Antibody changes around an arginine of a bacterial DNA-binding domain

An arginine on one of the target's helices is the most distinctive residue of this site, reached by both chains of the starting antibody Fv. The target is a bacterial protein containing a methylated-DNA-[protein]-cysteine S-methyltransferase DNA-binding domain. All structures and outcomes here are computed, with no affinity measurements behind them.

Target sequence: MDFSNGESGKGIFETILDVVRSIPCGHVATYGQIAEKVGTPNARLVGYALSGVNSRYDDVPWHRVINRLGKISVRPSGGMYLQKELLISEGIRFDSEGRVDLEKYGWCVSL

Starting design: VH: QVQLQESGPGLVKPSETLSLTCTVSGGSISGYTLSWIRQPPGKGLEWIGYIDYDGDTYYNPSLKSRVTISVDTAKNQFSLNLNSVTAADTAVYYCARSNEGYDFGGILIVILGVWGQGTPVTVSS VL: DIVMTQSPLSLPVTPGEPASMSCRSSQSSSDSDDDSSYDWYLQKPGQSPQLLIYLDIVRFSGVSDRFSGSGSGTNFTLKISRVEAEDVGVYYCMQDSPNTLTFGPGTKVDIK

This is the structural model for those sequences.
Amino acid sequence: MDFSNGESGKGIFETILDVVRSIPCGHVATYGQIAEKVGTPNARLVGYALSGVNSRYDDVPWHRVINRLGKISVRPSGGMYLQKELLISEGIRFDSEGRVDLEKYGWCVSL
Amino acid sequence: QVQLQESGPGLVKPSETLSLTCTVSGGSISGYTLSWIRQPPGKGLEWIGYIDYDGDTYYNPSLKSRVTISVDTAKNQFSLNLNSVTAADTAVYYCARSNEGYDFGGILIVILGVWGQGTPVTVSS
Amino acid sequence: DIVMTQSPLSLPVTPGEPASMSCRSSQSSSDSDDDSSYDWYLQKPGQSPQLLIYLDIVRFSGVSDRFSGSGSGTNFTLKISRVEAEDVGVYYCMQDSPNTLTFGPGTKVDIK
């Protein structure tokens, strides 16, 4: 798929995946942080790119990307349960409302 | 090559139900979002609704009380029923199949990449 | 109740020159869970609409790199770097919001 933003010659999808690959184990980033890092205001584009990640992209830690409220979003596939298990296995804790403390576990790619 | 073809009556009487079918060839309807769009003569496009891969339906609020979208997987078809039509429902009706993904909230992103050729429908007595 | 506007409604163009058109929504995304995105469709005379741009900036497969989308908030722009005769038609923007699609009124592009 050729995905032009006109400047890098590198597809925006490949750029998003490369940024996500850089999130360390035990840390999380928000869709908006990834979007800002890759130069798009559209966090939905990040979500779209990650929704296409499956067994073909087993090196992409898609589970480390969460919403700006610190929550895992409900997904039609049920993938939110797997995402939560993966984050817990990395030492991330959820509060009683299902939130991750973004100050504690957030990736230091500040806005 | 995926192709979509609308079919149904071109003339419908006021107060009756408009029924259209979209037949998909060269590809599947399973696992896709399926949409209906219309265009009144000389006017712009109006979204009618879509049915997602799980069978959940979403409709334009202005039409919601009168519209039903359904799927027949065995025939590789999906359909539009619009009840109680008036002259205002005269339009070209398009079906479309979405290439799709989801955003971070699990909300469907609809990408109307494949369209039918459109079928004109006139509502007249 | 989202109102979409497009400007200009009529855009005369000269082949070889750039063209630009805009789309505005009455309602902006203010929350990542409620974010919207914008598509651009071209309807050539006598044809079905065809997708050009989705998710604000993504060119659809097979679409010429002469087309680009940009914008943020409620204001979005489609640009054609060099107009060709086959670009004639009506350009519709569309807002993709959670569970709702809303088309703009269209910009009609004609050769001068």
């Amino acid at each position: 798929m050729d995905f032009s933003n006109g400047e890098s010659g590198k597809g925006i999808f490949e750029t998003i995946l490369d940024v996500v690959r850089s999130i360390p184990c035990g840390h999380v980033a928000t869709y908006g942080q990834i979007a800002e890092k890759v130069g798009t205001p559209n966090a939905r584009l990040v979500g779209y790119a990650l929704s296409g990640v499956n067994s073909r992209y087993d090196d992409v830690p898609w589970h480390r990307v969460i919403n700006r409220l610190g929550k895992i979003s409900v997904r039609p596939s049920g993938g939110m349960y797997l995402q939560k298990e993966l984050l817990i296995s990395e030492g991330i804790r959820f509060d009683s409302e299902g939130r991750v403390d973004l100050e504690k576990y957030g990736w230091c790619v500040s806005l | 090559q995926v192709q979509l073809q609308e079919s149904g009556p071109g003339l419908v009487k006021p107060s009756e139900t408009l029924s259209l079918t979209c037949t998909v060839s060269g590809g599947s309807i399973s696992g896709y979002t399926l949409s209906w769009i219309r265009q009144p003569p000389g006017k712009g496009l109006e979204w009618i609704g879509y049915i997602d891969y799980d069978g959940d339906t979403y409709y334009n609020p202005s039409l919601k009380s009168r519209v039903t979208i359904s799927v027949d997987t065995a025939k590789n078809q999906f359909s539009l029923n619009l009840n109680s039509v008036t002259a205002a429902d005269t339009a070209v009706y398009y079906c479309a199949r979405s290439n799709e993904g989801y955003d971070f909230g699990g909300i469907l992103i609809v990408i109307l990449g494949v369209w039918g050729q459109g079928t004109p429908v006139t509502v007249s007595s | 109740d989202i109102v979409m506007t497009q400007s200009p409604l009529s855009l005369p163009v000269t082949p070889g020159e750039p063209a630009s058109m805009s789309c505005r929504s009455s309602q902006s995304s203010s929350d990542s869970d409620d974010d919207s995105s914008y598509d651009w469709y071209l309807q050539k005379p006598g044809q079905s609409p065809q997708l050009l741009i989705y998710l604000d900036i993504v060119r659809f497969s097979g679409v010429s790199d002469r087309f680009s989308g940009s914008g943020s908030g409620t204001n979005f722009t489609l640009k054609i770097s060099r107009v060709e005769a086959e670009d004639v038609g009506v350009y519709y923007c569309m807002q993709d919001s959670p569970n709702t699609l809303t088309f703009g009124p269209g910009t009609k592009v004609d050769i001068k």

Numbering runs sequentially along each chain. Binder residues carry the label VH or VL, and all others belong to the target.

The arginine is Arg44. At the start it forms a salt bridge with VH Asp103, rests against VH Phe104 and hydrogen-bonds with VL Ser37. Nearby, Tyr48 meets VH Tyr102, Ile109 and Ile111, while Leu45 lies against VL Leu55, Ile57 and Val58. This design is the first lead, and each variant is built on and compared with the current lead.

What does VH D103Y, in CDR-H3, do?

Result: The variant underperforms in silico. Aspartate pairs with the positive charge of Arg44, whereas tyrosine only grazes Arg75. The pose shifts, VH Phe104 leaves Ala43 and Arg44 for Leu50, Ser51 and Arg75, and VH Tyr102 loses its backbone hydrogen bond with Tyr48. A bulky, neutral ring probably seats the loop less well than the small acid.

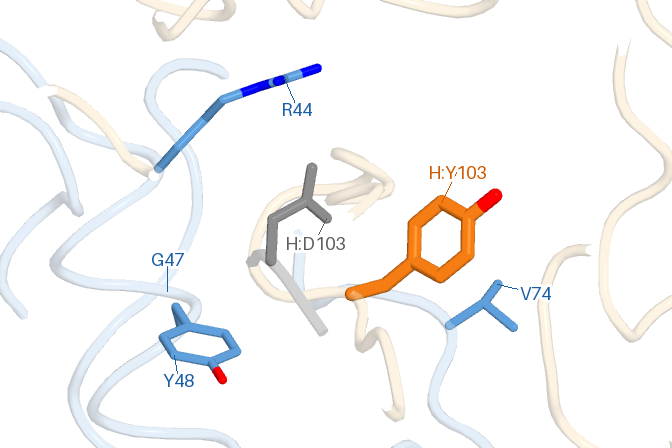
VH D103Y with target Arg44, Gly47, Tyr48 and Val74, the old side chain in gray, the new one in orange and target residues in blue. Throughout, dashed lines are the polar contacts of just the one model drawn; the discussion ignores those that don't recur across predictions.

How does the combination of VH Y53F and F104Y with VL S32T and S37T compare?

Result: Predicted binding is about the same, and the lead stays. VH Tyr104 keeps the ring contact with Tyr31 and adds Gly47, but gives up Ala43, Arg44 and a backbone hydrogen bond to Ser73. VL Thr37 packs against Arg44 where serine formed a hydrogen bond. VH 53 and VL 32 lose faint contacts with Pro76 and Arg68, respectively. These conservative changes are tolerated together, though individual effects could cancel.

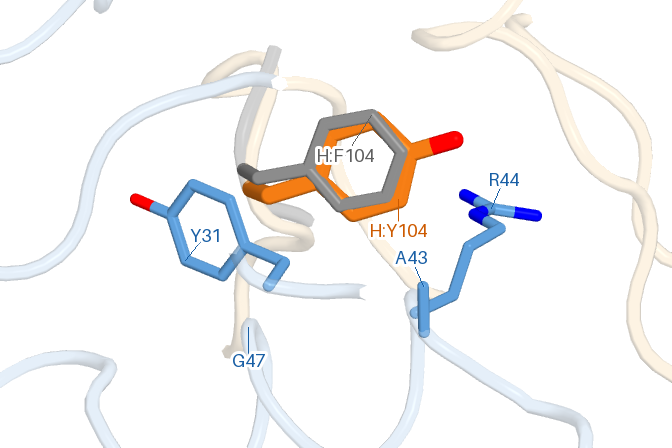
VH F104Y with target Tyr31, Ala43, Arg44 and Gly47.

What follows from VH G105D, further along CDR-H3?

Result: This change is predicted to boost binding and becomes the current lead. Glycine and aspartate both just brush Ser73 and Val74, so contacts do not explain the gain. Aspartate might restrict the loop's flexibility or suit a surface rich in arginines.

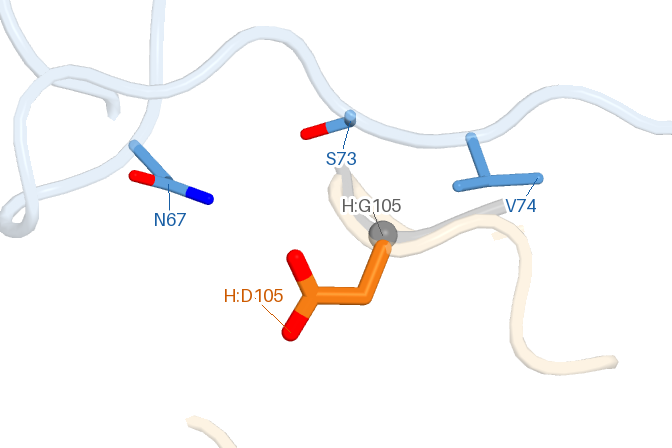
VH G105D with target Asn67, Ser73 and Val74.

What about VH D105T at the same position?

Result: Threonine underperforms in silico, so aspartate stays. The new side chain actually packs more closely against Ser73. Since aspartate beats both glycine and threonine, its charge or shape seems more relevant than close contact or simply having a side chain.

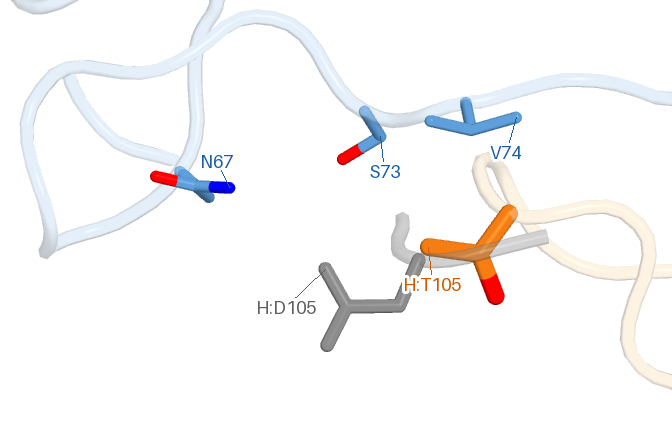
VH D105T with target Asn67, Ser73 and Val74.

How does VH I111Y, also in CDR-H3, affect the design?

Result: It is predicted to diminish binding sharply and is dropped. Isoleucine lies against Tyr48, and tyrosine trades that packing for a hydrogen bond to the same residue. Even a new salt bridge between VL Asp96 and Arg44 does not compensate. Tyr48 appears to favor a compact hydrophobic partner here.

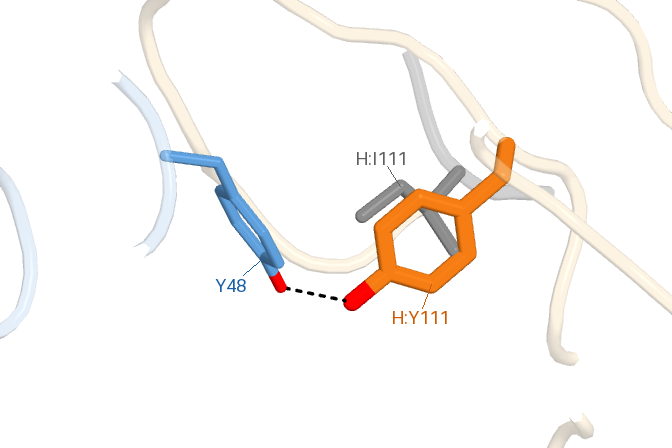
VH I111Y with target Tyr48.

What happens when VH I107L joins VL S32T, D34V and I57M?

Result: The set underperforms the current lead in silico. VL Met57 in CDR-L2 preserves packing with Leu45, and VL Asp35 now packs against Arg44. The other changes erase light contacts: VH 107 with Arg44, VL 32 with Arg68, and VL 34 with Ala43, Arg44 and Arg68. Removing an acid near these arginines may hurt, but no change is tested alone.

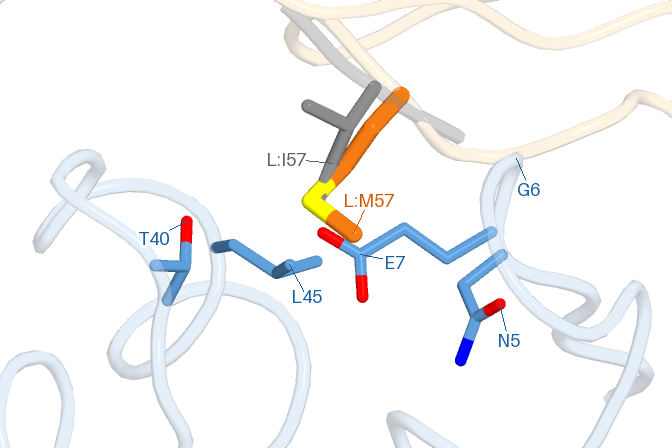
VL I57M with target Asn5, Gly6, Glu7, Thr40 and Leu45.

And VH G106M together with VL S36Q, I57Y and S61Y?

Result: This variant underperforms by a wide margin in silico. VH Gly106 has a backbone hydrogen bond with Val74, but methionine only skims Ser73. VL Tyr57 exchanges isoleucine's packing on Leu45 for glancing contacts with Thr40, Pro41 and Leu45. VL 36 remains peripheral, near Arg44 and now Asn42, and VL 61 loses a faint contact with Asn5. The lost bond and looser hydrophobic fit are plausible causes that cannot be separated.

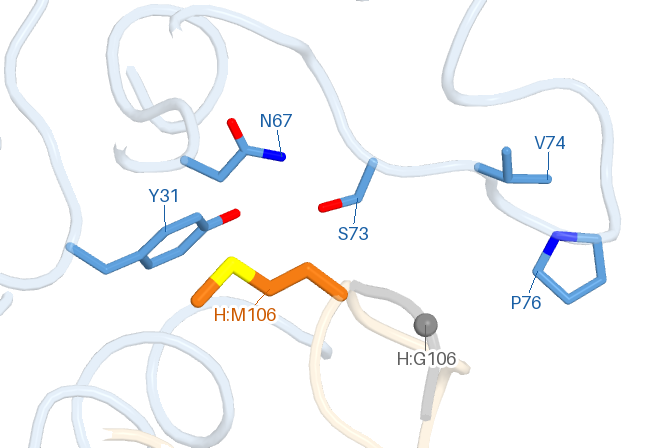
VH G106M with target Tyr31, Asn67, Ser73, Val74 and Pro76.

What is the effect of VH Y53P in CDR-H2?

Result: The variant matches the current lead in silico and is not kept. Proline loses tyrosine's slight contact with Pro76. Elsewhere, VH Asp103 and Phe104 settle against Gly47, and the aspartate's salt bridge with Arg44 disappears. That bridge is therefore apparently replaceable, and its loss may not be the whole explanation for VH D103Y.

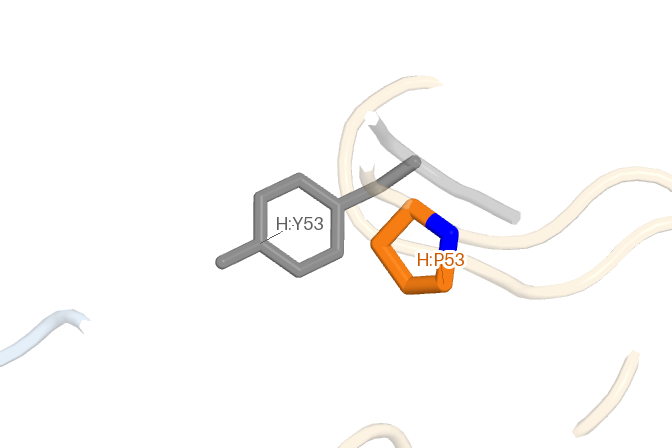
VH Y53P, with the old binder laid onto the new pose and no target residue close enough to draw.

How does VH F104L fare on its own?

Result: Leucine is predicted to diminish binding, so phenylalanine remains. In a shifted pose, leucine keeps Tyr31 but leaves Ala43, Arg44 and Ser73, meeting Gly47, Leu50 and Arg75 instead. VH Asp103 loses Arg44 and VH Tyr102 loses Pro76, although VH Asp105 gains a hydrogen bond to Ser73. Tyrosine was tolerated here in combination, which suggests that an aromatic ring suits this position.

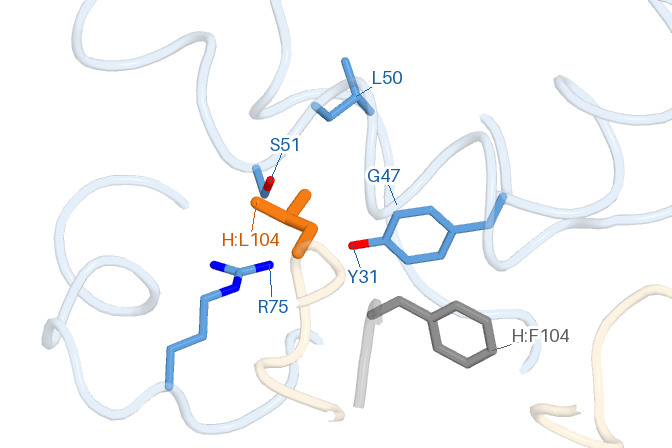
VH F104L, with the old binder laid onto the new pose, beside target Tyr31, Gly47, Leu50, Ser51 and Arg75.

What does VL D35N, in CDR-L1, bring?

Result: It outperforms in silico and takes over as the current lead. Aspartate only grazes Arg44, while the asparagine forms a backbone hydrogen bond to it. VL Ser36 gains a backbone hydrogen bond to Asn42, and VL Asp96 a salt bridge with Arg44. Neutralizing one of several neighboring aspartates may reduce repulsion within the loop and let it sit better.

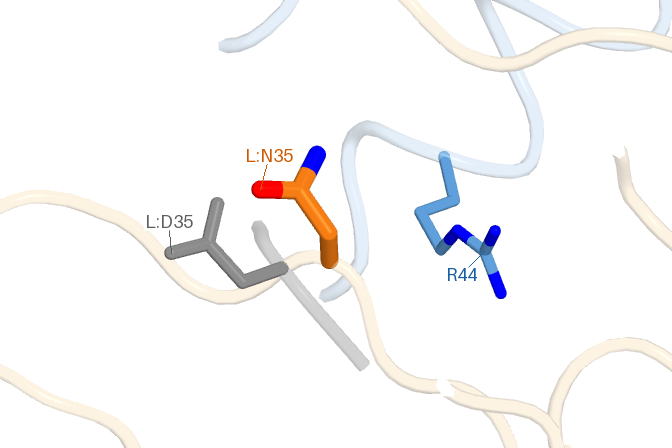
VL D35N with target Arg44.

What comes of VL S36Y, one residue along?

Result: Predicted binding is essentially unchanged, and serine stays. Tyrosine keeps the backbone hydrogen bond to Asn42, while VL Asp33 gains packing against Arg68. A bond made through the main chain can plausibly survive a very different side chain.

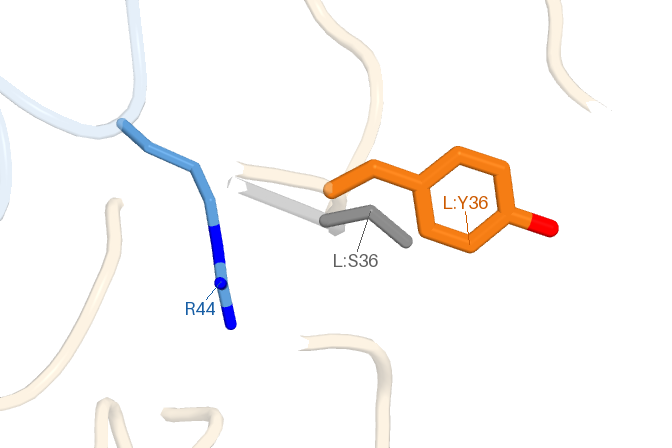
VL S36Y with target Arg44.

How do VH E100N and G106D perform alongside VL N35D and D96N?

Result: Together they are predicted to diminish binding greatly and are rejected. VL Asn96 in CDR-L3 retains a backbone hydrogen bond to Arg44 but cannot form the salt bridge. Restoring VL Asp35 undoes the earlier gain and loses its hydrogen bond to Arg44. VH Asp106, where glycine brushed Val74 and Pro76, bonds to the backbone of Arg75, and VH 100 loses faint contacts with Met1 and Tyr48. A weaker hold on Arg44 probably contributes, but only position 35 has been tested separately.

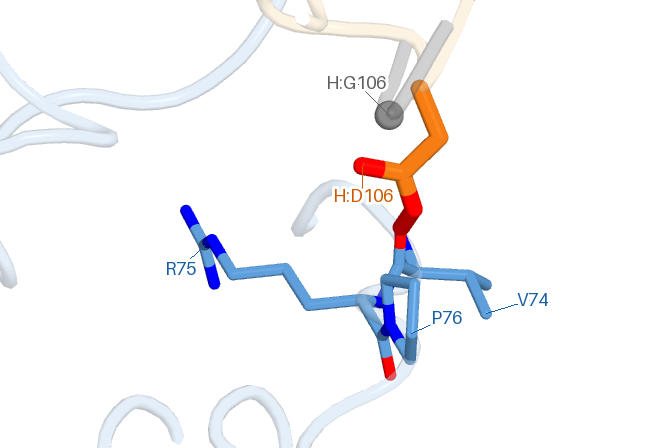
VH G106D with target Val74, Arg75 and Pro76.

What about VL S36T?

Result: Threonine performs on a par with serine in silico, leaving the lead as it is. The backbone hydrogen bond to Asn42 persists, again suggesting that this side chain matters little.

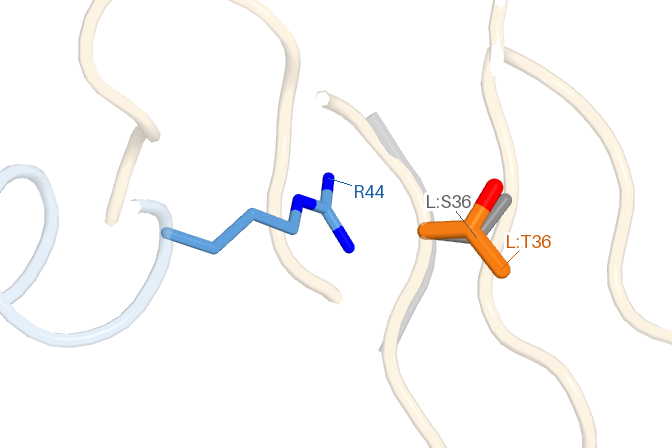
VL S36T with target Arg44.

How does VL S32D, earlier in CDR-L1, compare?

Result: There is no clear change in predicted binding, and it is not adopted. Serine has no stable target contact, whereas aspartate packs against Arg68 and forms a salt bridge. At the interface's edge, such a pair may barely repay the cost of displacing water.

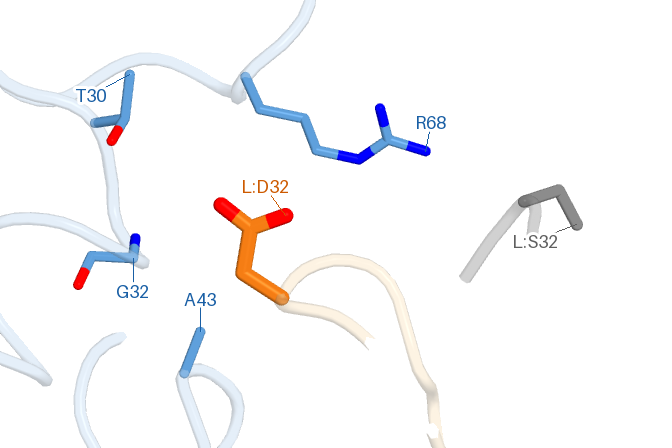
VL S32D, with the old binder laid onto the new pose, beside target Thr30, Gly32, Ala43 and Arg68.

What does VH Y53P do now that the lead carries VL Asn35?

Result: It again comes out level in silico and is set aside. The slight Pro76 contact goes and the pose shifts. VH Asp103 trades Arg44 for Gly47, which also forms a backbone hydrogen bond with VH Phe104. Tyr48 loses its bond with VH Tyr102 but gains one with VH Glu100. CDR-H3 seems to have comparably favorable ways to sit.

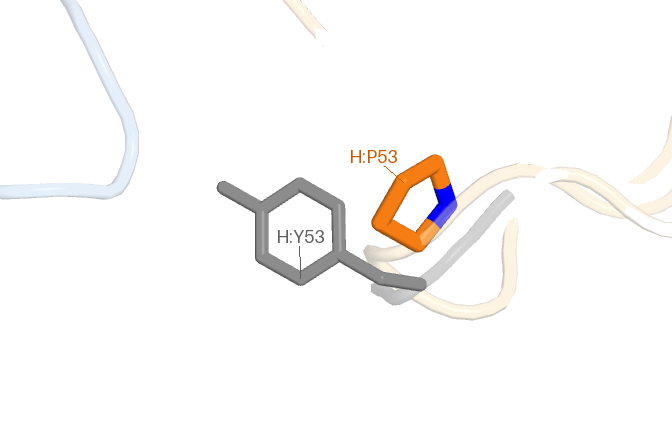
VH Y53P, with the old binder laid onto the new pose and no target residue within drawing range.

What results from VH E100T and G113V combined with VL S36Y and N99Y?

Result: The combination is predicted to boost binding and becomes the current lead. VH Thr100 still grazes Tyr48 but no longer Met1, and neither VH 113 nor VL 99 has a stable target contact before or after. VL Tyr36 merely brushes Asn42 and Arg44, losing the backbone bond to Asn42, and VL Ser72 leaves Pro41. The contacts do not account for the gain. VL S36Y was neutral alone, so the other changes or their combination may help, perhaps by shaping the loops.

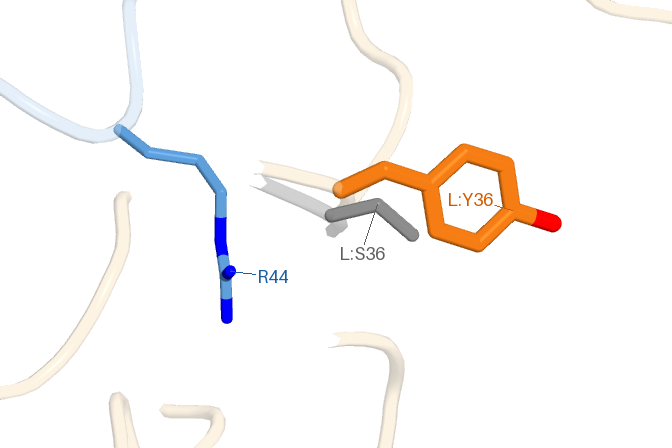
VL S36Y with target Arg44.

This design is the best overall. It carries VH E100T, G105D and G113V and VL D35N, S36Y and N99Y, and it far outperforms the start in silico, with a confidently predicted interface.

Final design: VH: QVQLQESGPGLVKPSETLSLTCTVSGGSISGYTLSWIRQPPGKGLEWIGYIDYDGDTYYNPSLKSRVTISVDTAKNQFSLNLNSVTAADTAVYYCARSNTGYDFDGILIVILVVWGQGTPVTVSS VL: DIVMTQSPLSLPVTPGEPASMSCRSSQSSSDSDDNYSYDWYLQKPGQSPQLLIYLDIVRFSGVSDRFSGSGSGTNFTLKISRVEAEDVGVYYCMQDSPYTLTFGPGTKVDIK

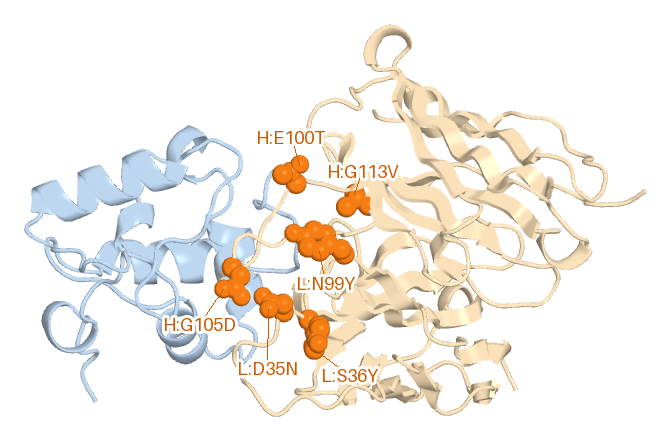
The whole final complex, with the target in pale blue, the binder in pale orange and side chains that differ from the start as orange spheres.

The predictions favor a binder that surrounds Arg44, with acids at VH 103 and VL 96, a hydrogen-bonding partner at VL 37 and an aromatic ring at VH 104 that also meets Tyr31. Beside it, Tyr48 takes aliphatic side chains at VH 109 and 111 and a backbone bond from VH Tyr102. VL Leu55, Ile57 and Val58 cover Leu45, and VL Asp56 hydrogen-bonds to Asn42.

Around this core, the predictions prefer aspartate at VH 105 and asparagine at VL 35, while VL 36 and VH 53 are permissive. They argue against tyrosine at VH 103 or 111 and leucine at VH 104. Keeping VH Gly106 looks prudent, although its replacements appear only in combinations. An added hydrogen bond or peripheral salt bridge does not by itself promise stronger predicted binding, especially if it costs hydrophobic packing on Tyr48.